A protein surface that mixes exposed hydrophobic side chains with positive charges poses a double problem. A binder has to cover the nonpolar groups, and it also has to supply partners for the charges and backbone amides that it takes away from water. The site considered here, on the eukaryotic large ribosomal subunit protein eL30, is such a surface, and the binder is a nanobody.

The target sequence is: MVAAKKTKKSLESINSRLQLVMKSGKYVLGYKQSLKMIRQGKAKLVILANNCPALRKSEIEYYAMLAKTGVHHYSGNNIELGTACGKYYRVCTLSIIDPGDSDIIRSMPEQTGEK

The starting nanobody sequence is: EVQLVESGGGLVQPGGSLRLSCAASGRTSSIVNMAWYRQAPGKGRELVAGIRGSGSTDYADSVKGRFTISRDNAKNTLYLQMNSLRPEDTAVYYCAAVTTDGDGDGDGEEKGMDYWGQGTLVTVSS

The two are predicted to dock like this:
């Protein structure tokens, strides 16, 4: 039987994939800029911290659904996501415009990208 | 709550040095990350240097090799040693912090810092 759950190696690698986006790709940080990129159809993947306010989360999910943009719910809070992005501030909402050398988009389960 | 108070700004000649201090008070045990930002006349606020609770640091390209960020946890004070100062370093310098008990709404550069100081002016001019 094939395991359906992510392995520990897979979960640890999301931070590495994010680091590569920060070095080689294009992205925006924060709710306002992320929403703008999603609505313009420029966002390829959106990542939300686990403490993202419910209204903000619902709004992002709604516009991501309309734009057919995948949404990933990060296991850490907005301090931890900020650190994963190499920043000194909280990051609740991250939109990847161009993953660069990262395989982060290919590595995502198709849970929210389903038609 | 946390209060941040900057000091050490002033007028200095090109090539000179200054050391900025940021004294933190209040619930300082909750501080996770601290950073220095600056805002030149007519420009936006930009990151100068940051330091995490782990001690890891990072710098804007324009100041690498000239500025050093450090923190004295016993004194709850953040420092910015500024060497080889240039006229383009002229700005108001702000201390900022992220805390564990800060606003969960924080998101991105503009709203992701929980506390800011009032700023200290650095003028580099002959």
């Amino acid at each position: 039987m094939v395991a359906a759950k992510k392995t520990k190696k897979s979960l640890e690698s999301i931070n590495s994939r994010l680091q590569l986006v920060m070095k080689s790709g294009k992205y925006v940080l924060g709710y306002k800029q992320s929403l703008k990129m999603i609505r313009q159809g420029k966002a390829k993947l959106v990542i939300l911290a686990n403490n993202c306010p419910a209204l903000r989360k619902s709004e992002i999910e709604y516009y991501a659904m309309l734009a057919k943009t995948g949404v990933h719910h990060y296991s850490g809070n907005n301090i931890e996501l900020g650190t994963a992005c190499g920043k000194y501030y909280r990051v609740c909402t991250l939109s990847i415009i161009d993953p660069g050398d990262s395989d982060i988009i290919r590595s995502m389960p198709e849970q929210t990208g389903e038609k | 709550e946390v209060q941040l108070v900057e000091s050490g700004g002033g007028l200095v000649q090109p090539g000179g040095s200054l050391r900025l201090s940021c004294a933190a008070s209040g619930r300082t045990s909750s501080i996770v990350n601290m950073a220095w930002y600056r805002q030149a006349p007519g420009k936006g606020r930009e990151l100068v240097a940051g330091i995490r609770g782990s001690g890891s640091t990072d710098y804007a390209d324009s100041v690498k090799g000239r500025f050093t960020i450090s923190r004295d946890n016993a004194k709850n004070t953040l420092y910015l040693q500024m060497n080889s100062l240039r006229p383009e370093d002229t700005a108001v310098y702000y201390c900022a912090a992220v805390t564990t008990d800060g606003d969960g709404d924080g998101d991105g550069e503009e709203k992701g810092m929980d506390y800011w100081g009032q700023g200290t002016l650095v003028t580099v001019s002959s």

Residues are numbered sequentially along each chain, not by an antibody scheme. All structures and binding effects are computed rather than measured, and they may be mistaken.

The target presents I79, Y88 and Y89 alongside the basic residues R56 and R90. In the starting model, the binder's CDR2 loop lies against target Y88, while its long, acidic CDR3 reaches across the rest of the site. Each mutant is compared with the parent sequence, meaning the best design so far, which at first is the starting nanobody.

We begin with T100D in CDR3, where the threonine only grazes target I79 and R90. Swapped into the parent sequence, this mutation is predicted to impair binding. The aspartate keeps a faint contact with I79 alone, and binder V98 and D114 no longer rest against target R90. An added charge here may disturb the way neighbouring residues hold the arginine. The threonine stays.

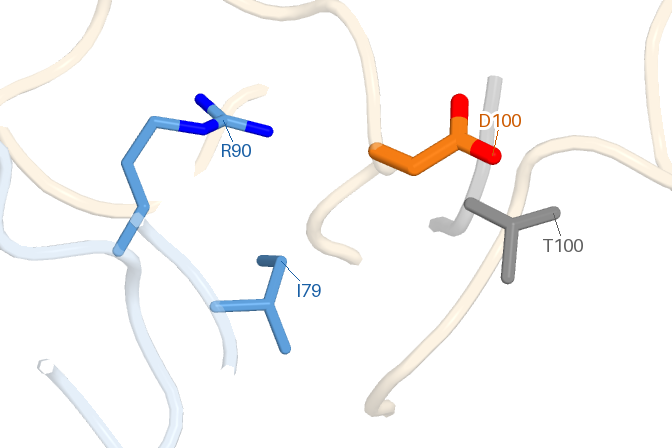
T100D beside target I79 and R90, with the old side chain in gray, the new one in orange and target residues in blue. Throughout, dashed lines are the polar contacts of just the one model drawn; the text follows the consensus of the predictions, so the two can differ.

The second mutant combines E109D and M113E in CDR3. The original glutamate lies against target Y89, and the methionine against both Y88 and Y89. Relative to the parent sequence, the pair makes a roughly equivalent binder in the model. The shorter D109 scarcely reaches Y89, and E113 keeps Y89 but gives up Y88, which now meets binder A35. Binder V98 also loses contact with target R90. Losses and gains may offset each other, and neither mutation is kept.

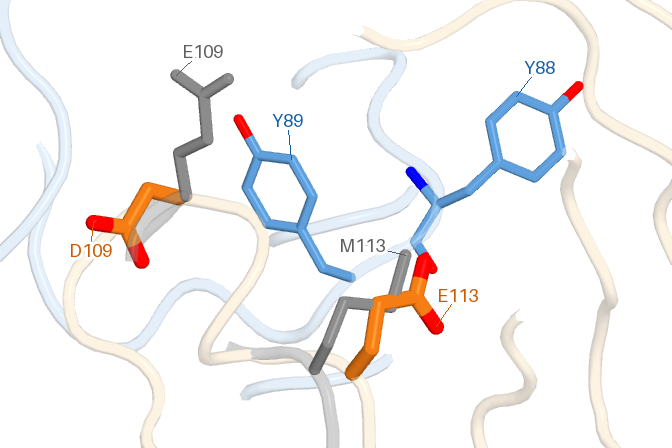
M113E and E109D with target Y88 and Y89.

D114S removes a CDR3 carboxylate that sits against target R90 and forms a salt bridge with it. Given this mutation, the model expects diminished binding. Serine still hydrogen-bonds to R90, and binder D105 gains contact with target R56, but a neutral hydroxyl is apparently no substitute for an opposite charge. The aspartate is retained.

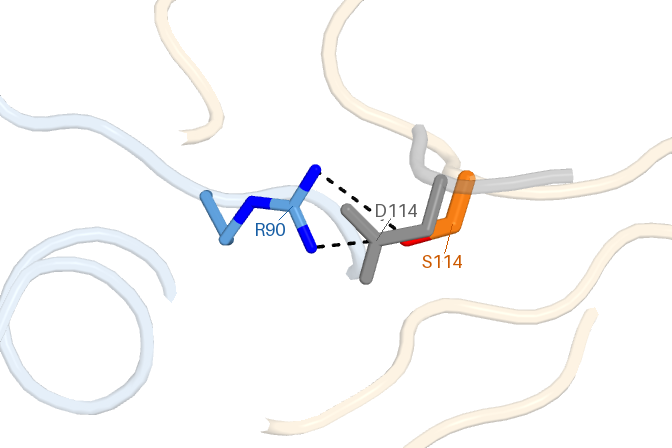
D114S next to target R90.

G108N adds a side chain to a CDR3 glycine whose backbone hydrogen-bonds to that of target R90. If the binder undergoes this mutation, its complex is predicted to form about as readily. The asparagine loses that bond and only brushes target Y89. However, binder G106 takes over the pairing with R90, binder D105 bonds to the backbone of target Y31, and binder A35 meets target Y88. The loop seems able to compensate by rearranging. The parent sequence is unchanged.

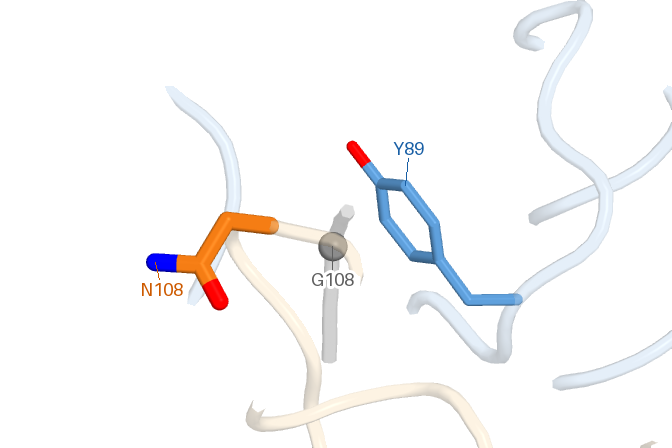
G108N near target Y89, with the old binder laid onto the new pose.

G104Q alters another CDR3 glycine, one in glancing contact with target N51, P53, N78 and R90. Set side by side, mutant and parent sequence are predicted to bind about the same. Q104 makes a hydrogen bond to N78 through its backbone, which suggests that the new side chain is accommodated without contributing much. It is not carried forward.

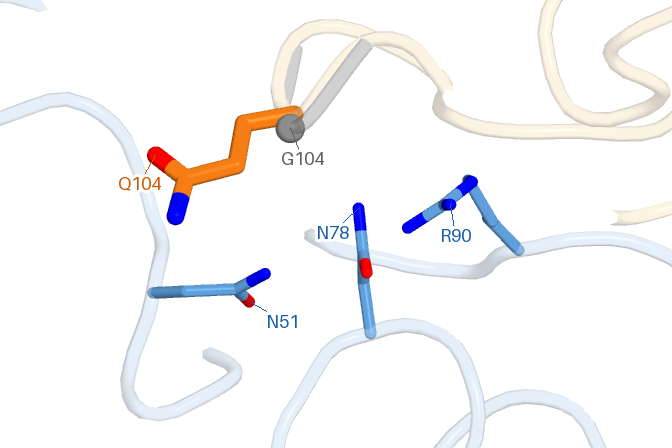
G104Q among target N51, N78 and R90.

D107Y replaces a CDR3 aspartate that nestles against target G30 and C92. This aspartate also hydrogen-bonds to the backbone of target Y31, C92 and T93 and to the T93 side chain, and forms a salt bridge with target R56. Introduced into the parent sequence, the tyrosine severely impairs predicted binding. No reliable bound arrangement emerges, so there are no new contacts to inspect. A bulky neutral ring probably cannot replace a small carboxylate among these hydrogen-bond donors, and the mutation is dropped.

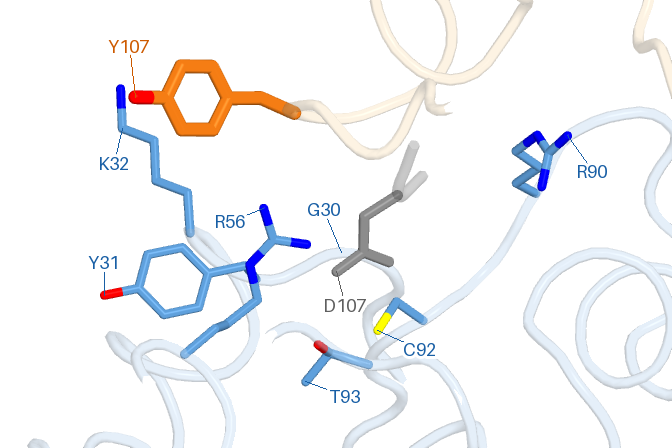
D107Y laid onto the earlier design's pose, with target G30, Y31, K32, R56, R90, C92 and T93.

In CDR2, G50W puts tryptophan where glycine lightly touches target Y88. Relative to the parent sequence, the mutant is modelled as a far poorer binder, and it cannot be placed on the target with confidence. The likely reason is that the absence of a side chain leaves room for the tyrosine. Glycine stays.

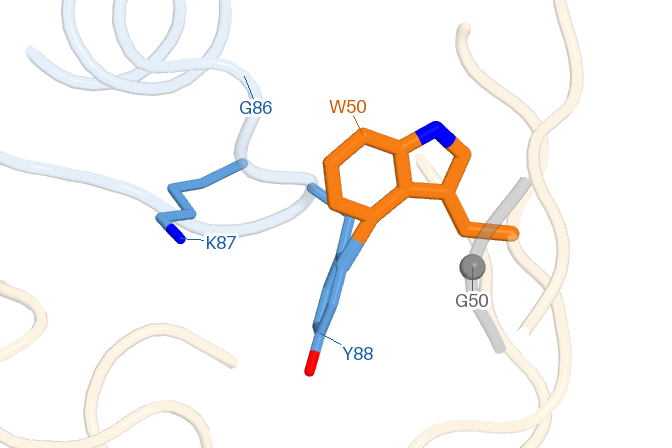
G50W with target G86, K87 and Y88.

The next mutant pairs G104Y with D107L. Binder G104 skims target N51, P53, N78 and R90, while D107 has its salt bridge to target R56 and its hydrogen bonds to the target backbone. Given both mutations, the model expects greatly diminished binding and finds no trustworthy complex. Leucine is close to aspartate in size but cannot make its polar bonds. That loss would fit the result for D107Y, although the tyrosine at 104 may share the blame. Both are discarded.

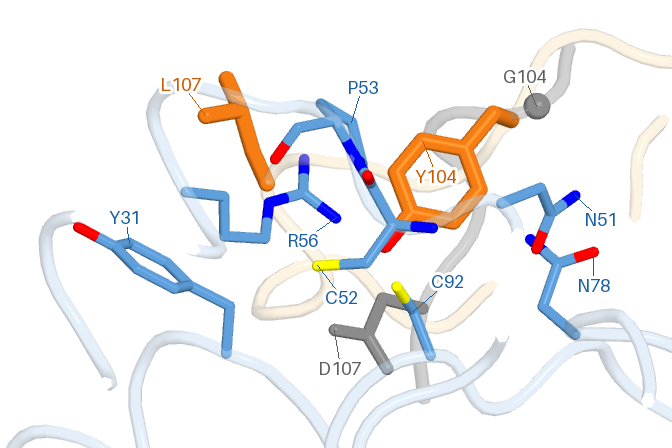
D107L and G104Y laid onto the earlier design's pose, with target residues including Y31, N51, R56, N78 and C92.

Now consider I51Y in CDR2 together with G108D in CDR3. The isoleucine makes only slight contact with target Y88, and the glycine pairs with the backbone of target R90. With these mutations, the complex is predicted to form more readily. Y51 still only grazes Y88, and D108 has no persistent contact with the target, so the contacts do not explain the gain. An effect on loop shape is possible, but neither mutation can be credited alone. The double mutant becomes the parent sequence.

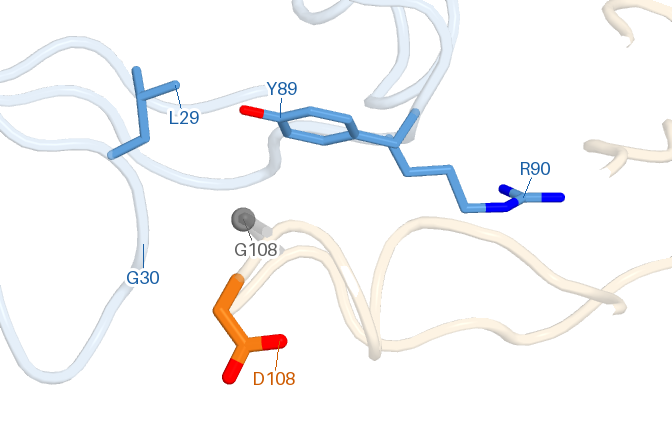
G108D with target L29, G30, Y89 and R90.

On this background, D58W and V98Y enlarge a residue in each of CDR2 and CDR3. D58 lies against target Y88 and hydrogen-bonds to it through the binder backbone, while V98 contacts target I79 and R90. Compared with the parent sequence, the mutant is predicted to bind far more weakly, and its position on the target is uncertain. Either aromatic ring could crowd an already close fit. Neither is kept.

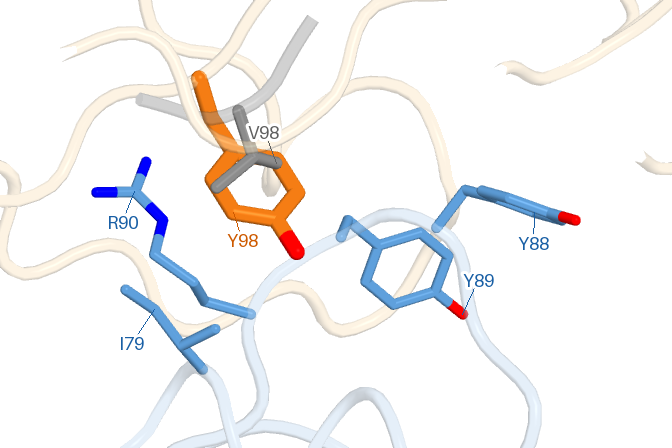
V98Y among target I79, Y88, Y89 and R90.

V98W changes only the valine that rests on target I79 and R90. Swapped into the parent sequence, it sharply impairs computed binding, leaving no dependable model of the complex. Tryptophan is also hydrophobic, so size and shape are the probable difficulty, as they may be for tyrosine at the same position. Valine remains.

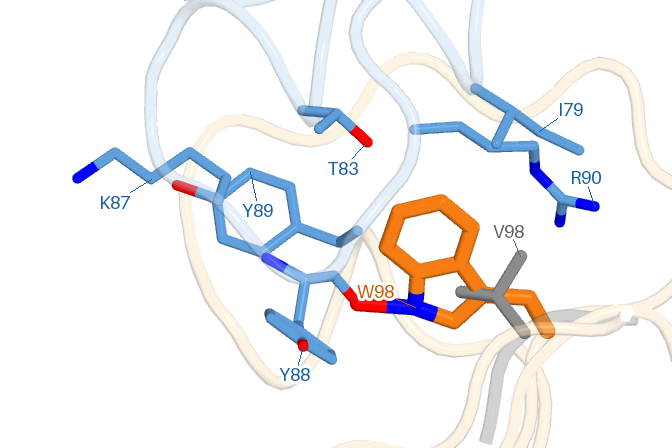
V98W with target I79, T83, K87, Y88, Y89 and R90.

A35W in CDR1 and Y51L in CDR2 both lie near target Y88, which the alanine contacts closely and binder Y51 only faintly. Relative to the parent sequence, they make a much poorer predicted binder, with no well-defined binding mode. Tryptophan plausibly takes space that Y88 needs, but the effect of the leucine cannot be separated. Both mutations are set aside.

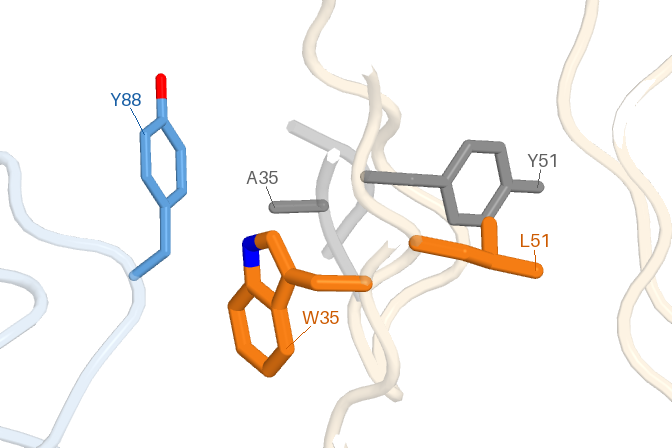
A35W and Y51L around target Y88.

M113I exchanges the flexible CDR3 methionine, which lies against target Y88 and Y89, for a shorter, branched side chain. Given this mutation, the model expects improved binding. Isoleucine contacts only Y89. Binder D58 also loses its backbone hydrogen bond to Y88, and binder V98 its contact with target R90, so added contacts do not account for the result. Perhaps isoleucine covers Y89 at less cost in flexibility than methionine or the glutamate tried earlier. M113I joins I51Y and G108D in the parent sequence.

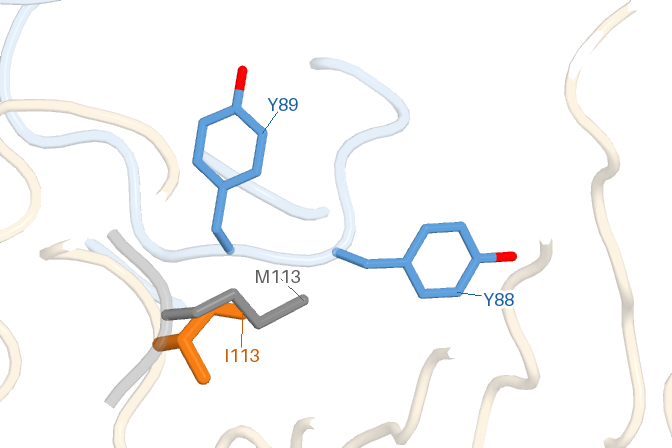
M113I beside target Y88 and Y89.

G106D affects a CDR3 glycine whose backbone now hydrogen-bonds to that of target C92. If the binder undergoes this mutation, its complex is expected to form much less readily. Yet the aspartate makes a salt bridge with target R56, fits against target V91 and C92, and bonds to the C92 backbone. These attractive contacts leave the loss unexplained. The loop may need the backbone freedom of glycine, or may resist another charge between binder D105 and D107. Glycine is retained.

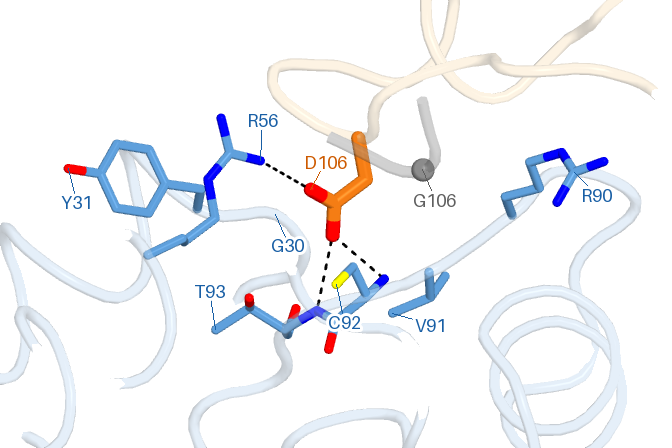
G106D with target residues including R56, R90, V91 and C92.

G104D places a carboxylate where the glycine now lightly touches target N78 and R90. Against the parent sequence, this mutant is predicted to bind far more weakly. The aspartate's own contacts are just as faint, but binder T99 and G102 lose their backbone hydrogen bonds to R90, and binder N33 leaves target Y88. The return of binder D58's backbone bond to Y88 and of binder V98's contact with R90 does not compensate. Since glutamine is tolerated here in an earlier parent, the added charge may be distorting an already acidic loop. The mutation is not kept.

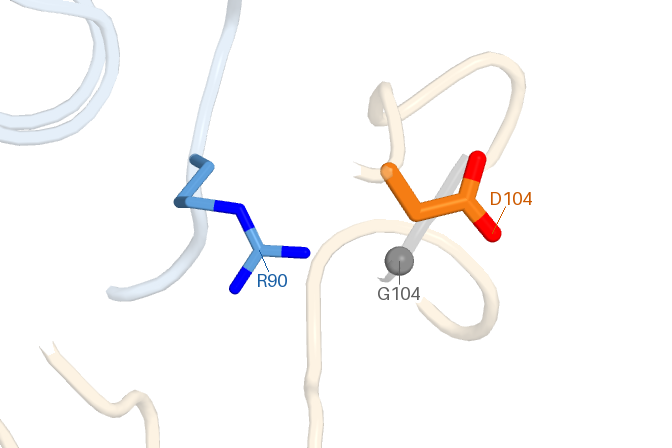
G104D near target R90, with the old binder laid onto the new pose.

Another mutant combines V32F in CDR1 with E109D in CDR3. The valine sits against target I79 and the glutamate against target Y89. Placed in the parent sequence, the pair greatly impairs predicted binding, and no convincing complex is found. E109D appears earlier in a roughly neutral mutant, which points toward crowding by phenylalanine, although the backgrounds differ and neither mutation is isolated. Both are dropped.

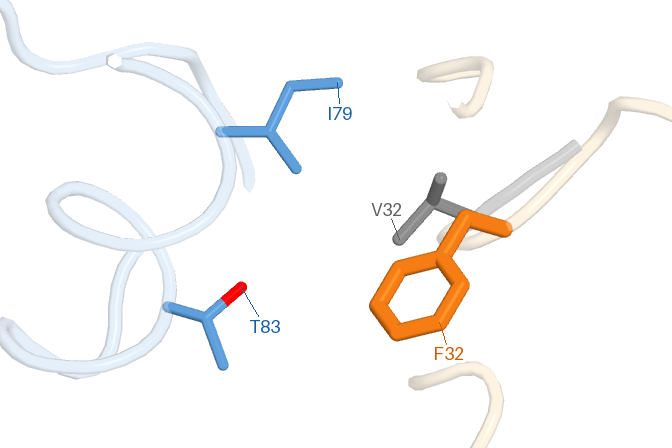
V32F laid onto the earlier design's pose, with target I79 and T83.

G104D and E109D are then made together, changing the glycine that skims target N78 and R90 and the glutamate that rests on target Y89. Relative to the parent sequence, the result is a far poorer binder in the model. D104 now hydrogen-bonds to target N51 and N78 and forms a salt bridge with R90, and binder D58 regains its backbone bond to target Y88. However, D109 leaves Y89 for a faint contact with target Q33, and binder G102 loses its backbone bond to R90. That bond disappears in both G104D mutants, suggesting a shift in the loop that new polar contacts cannot repay. The parent sequence stands.

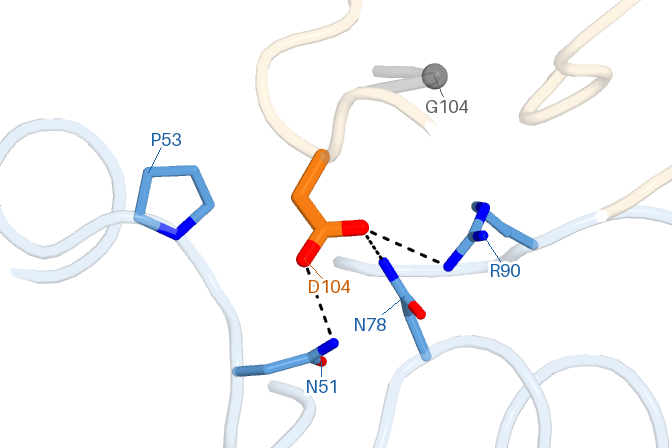
G104D among target N51, P53, N78 and R90, with the old binder laid onto the new pose.

The best design overall therefore carries I51Y, G108D and M113I. It is predicted to bind far better than the starting nanobody, and its interface is modelled with moderate confidence.

Its sequence is: EVQLVESGGGLVQPGGSLRLSCAASGRTSSIVNMAWYRQAPGKGRELVAGYRGSGSTDYADSVKGRFTISRDNAKNTLYLQMNSLRPEDTAVYYCAAVTTDGDGDGDDEEKGIDYWGQGTLVTVSS

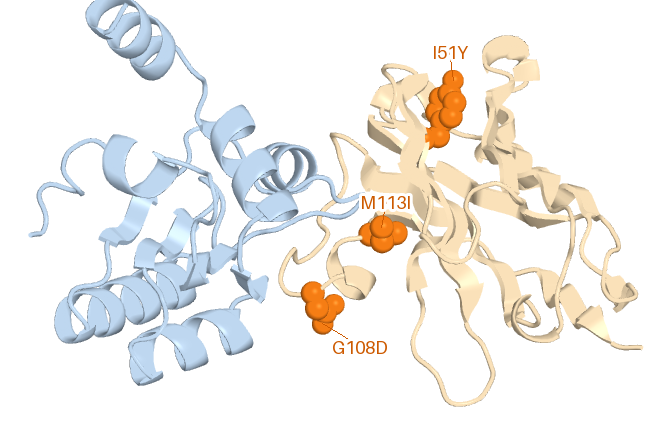
The final complex, with the target in pale blue, the binder in pale orange and the side chains that differ from the start as orange spheres.

The predictions favor a binder that meets the nonpolar part of this site with modest side chains. Target Y88 is surrounded by binder N33, A35, L47, G50, R52 and D58, with position 50, and probably 35, best left small. Valines at binder positions 32 and 98 cover target I79, while binder E109 and a branched, hydrophobic I113 cover target Y89. Binder Y51 and D108 are favored as a pair, despite making little direct contact.

For the polar part, the predictions favor carboxylates in particular places: binder D114 against target R90, binder D105 against target R56, and binder D107 at the backbone of target Y31. They also favor a CDR3 whose backbone can bond to target R90 through T99, G102 and G112, and to target C92 through G106. They argue against large aromatic rings at close-fitting positions, against removing the aspartate at 107 or 114, and against adding one at 100, 104 or 106, even where it offers a new salt bridge.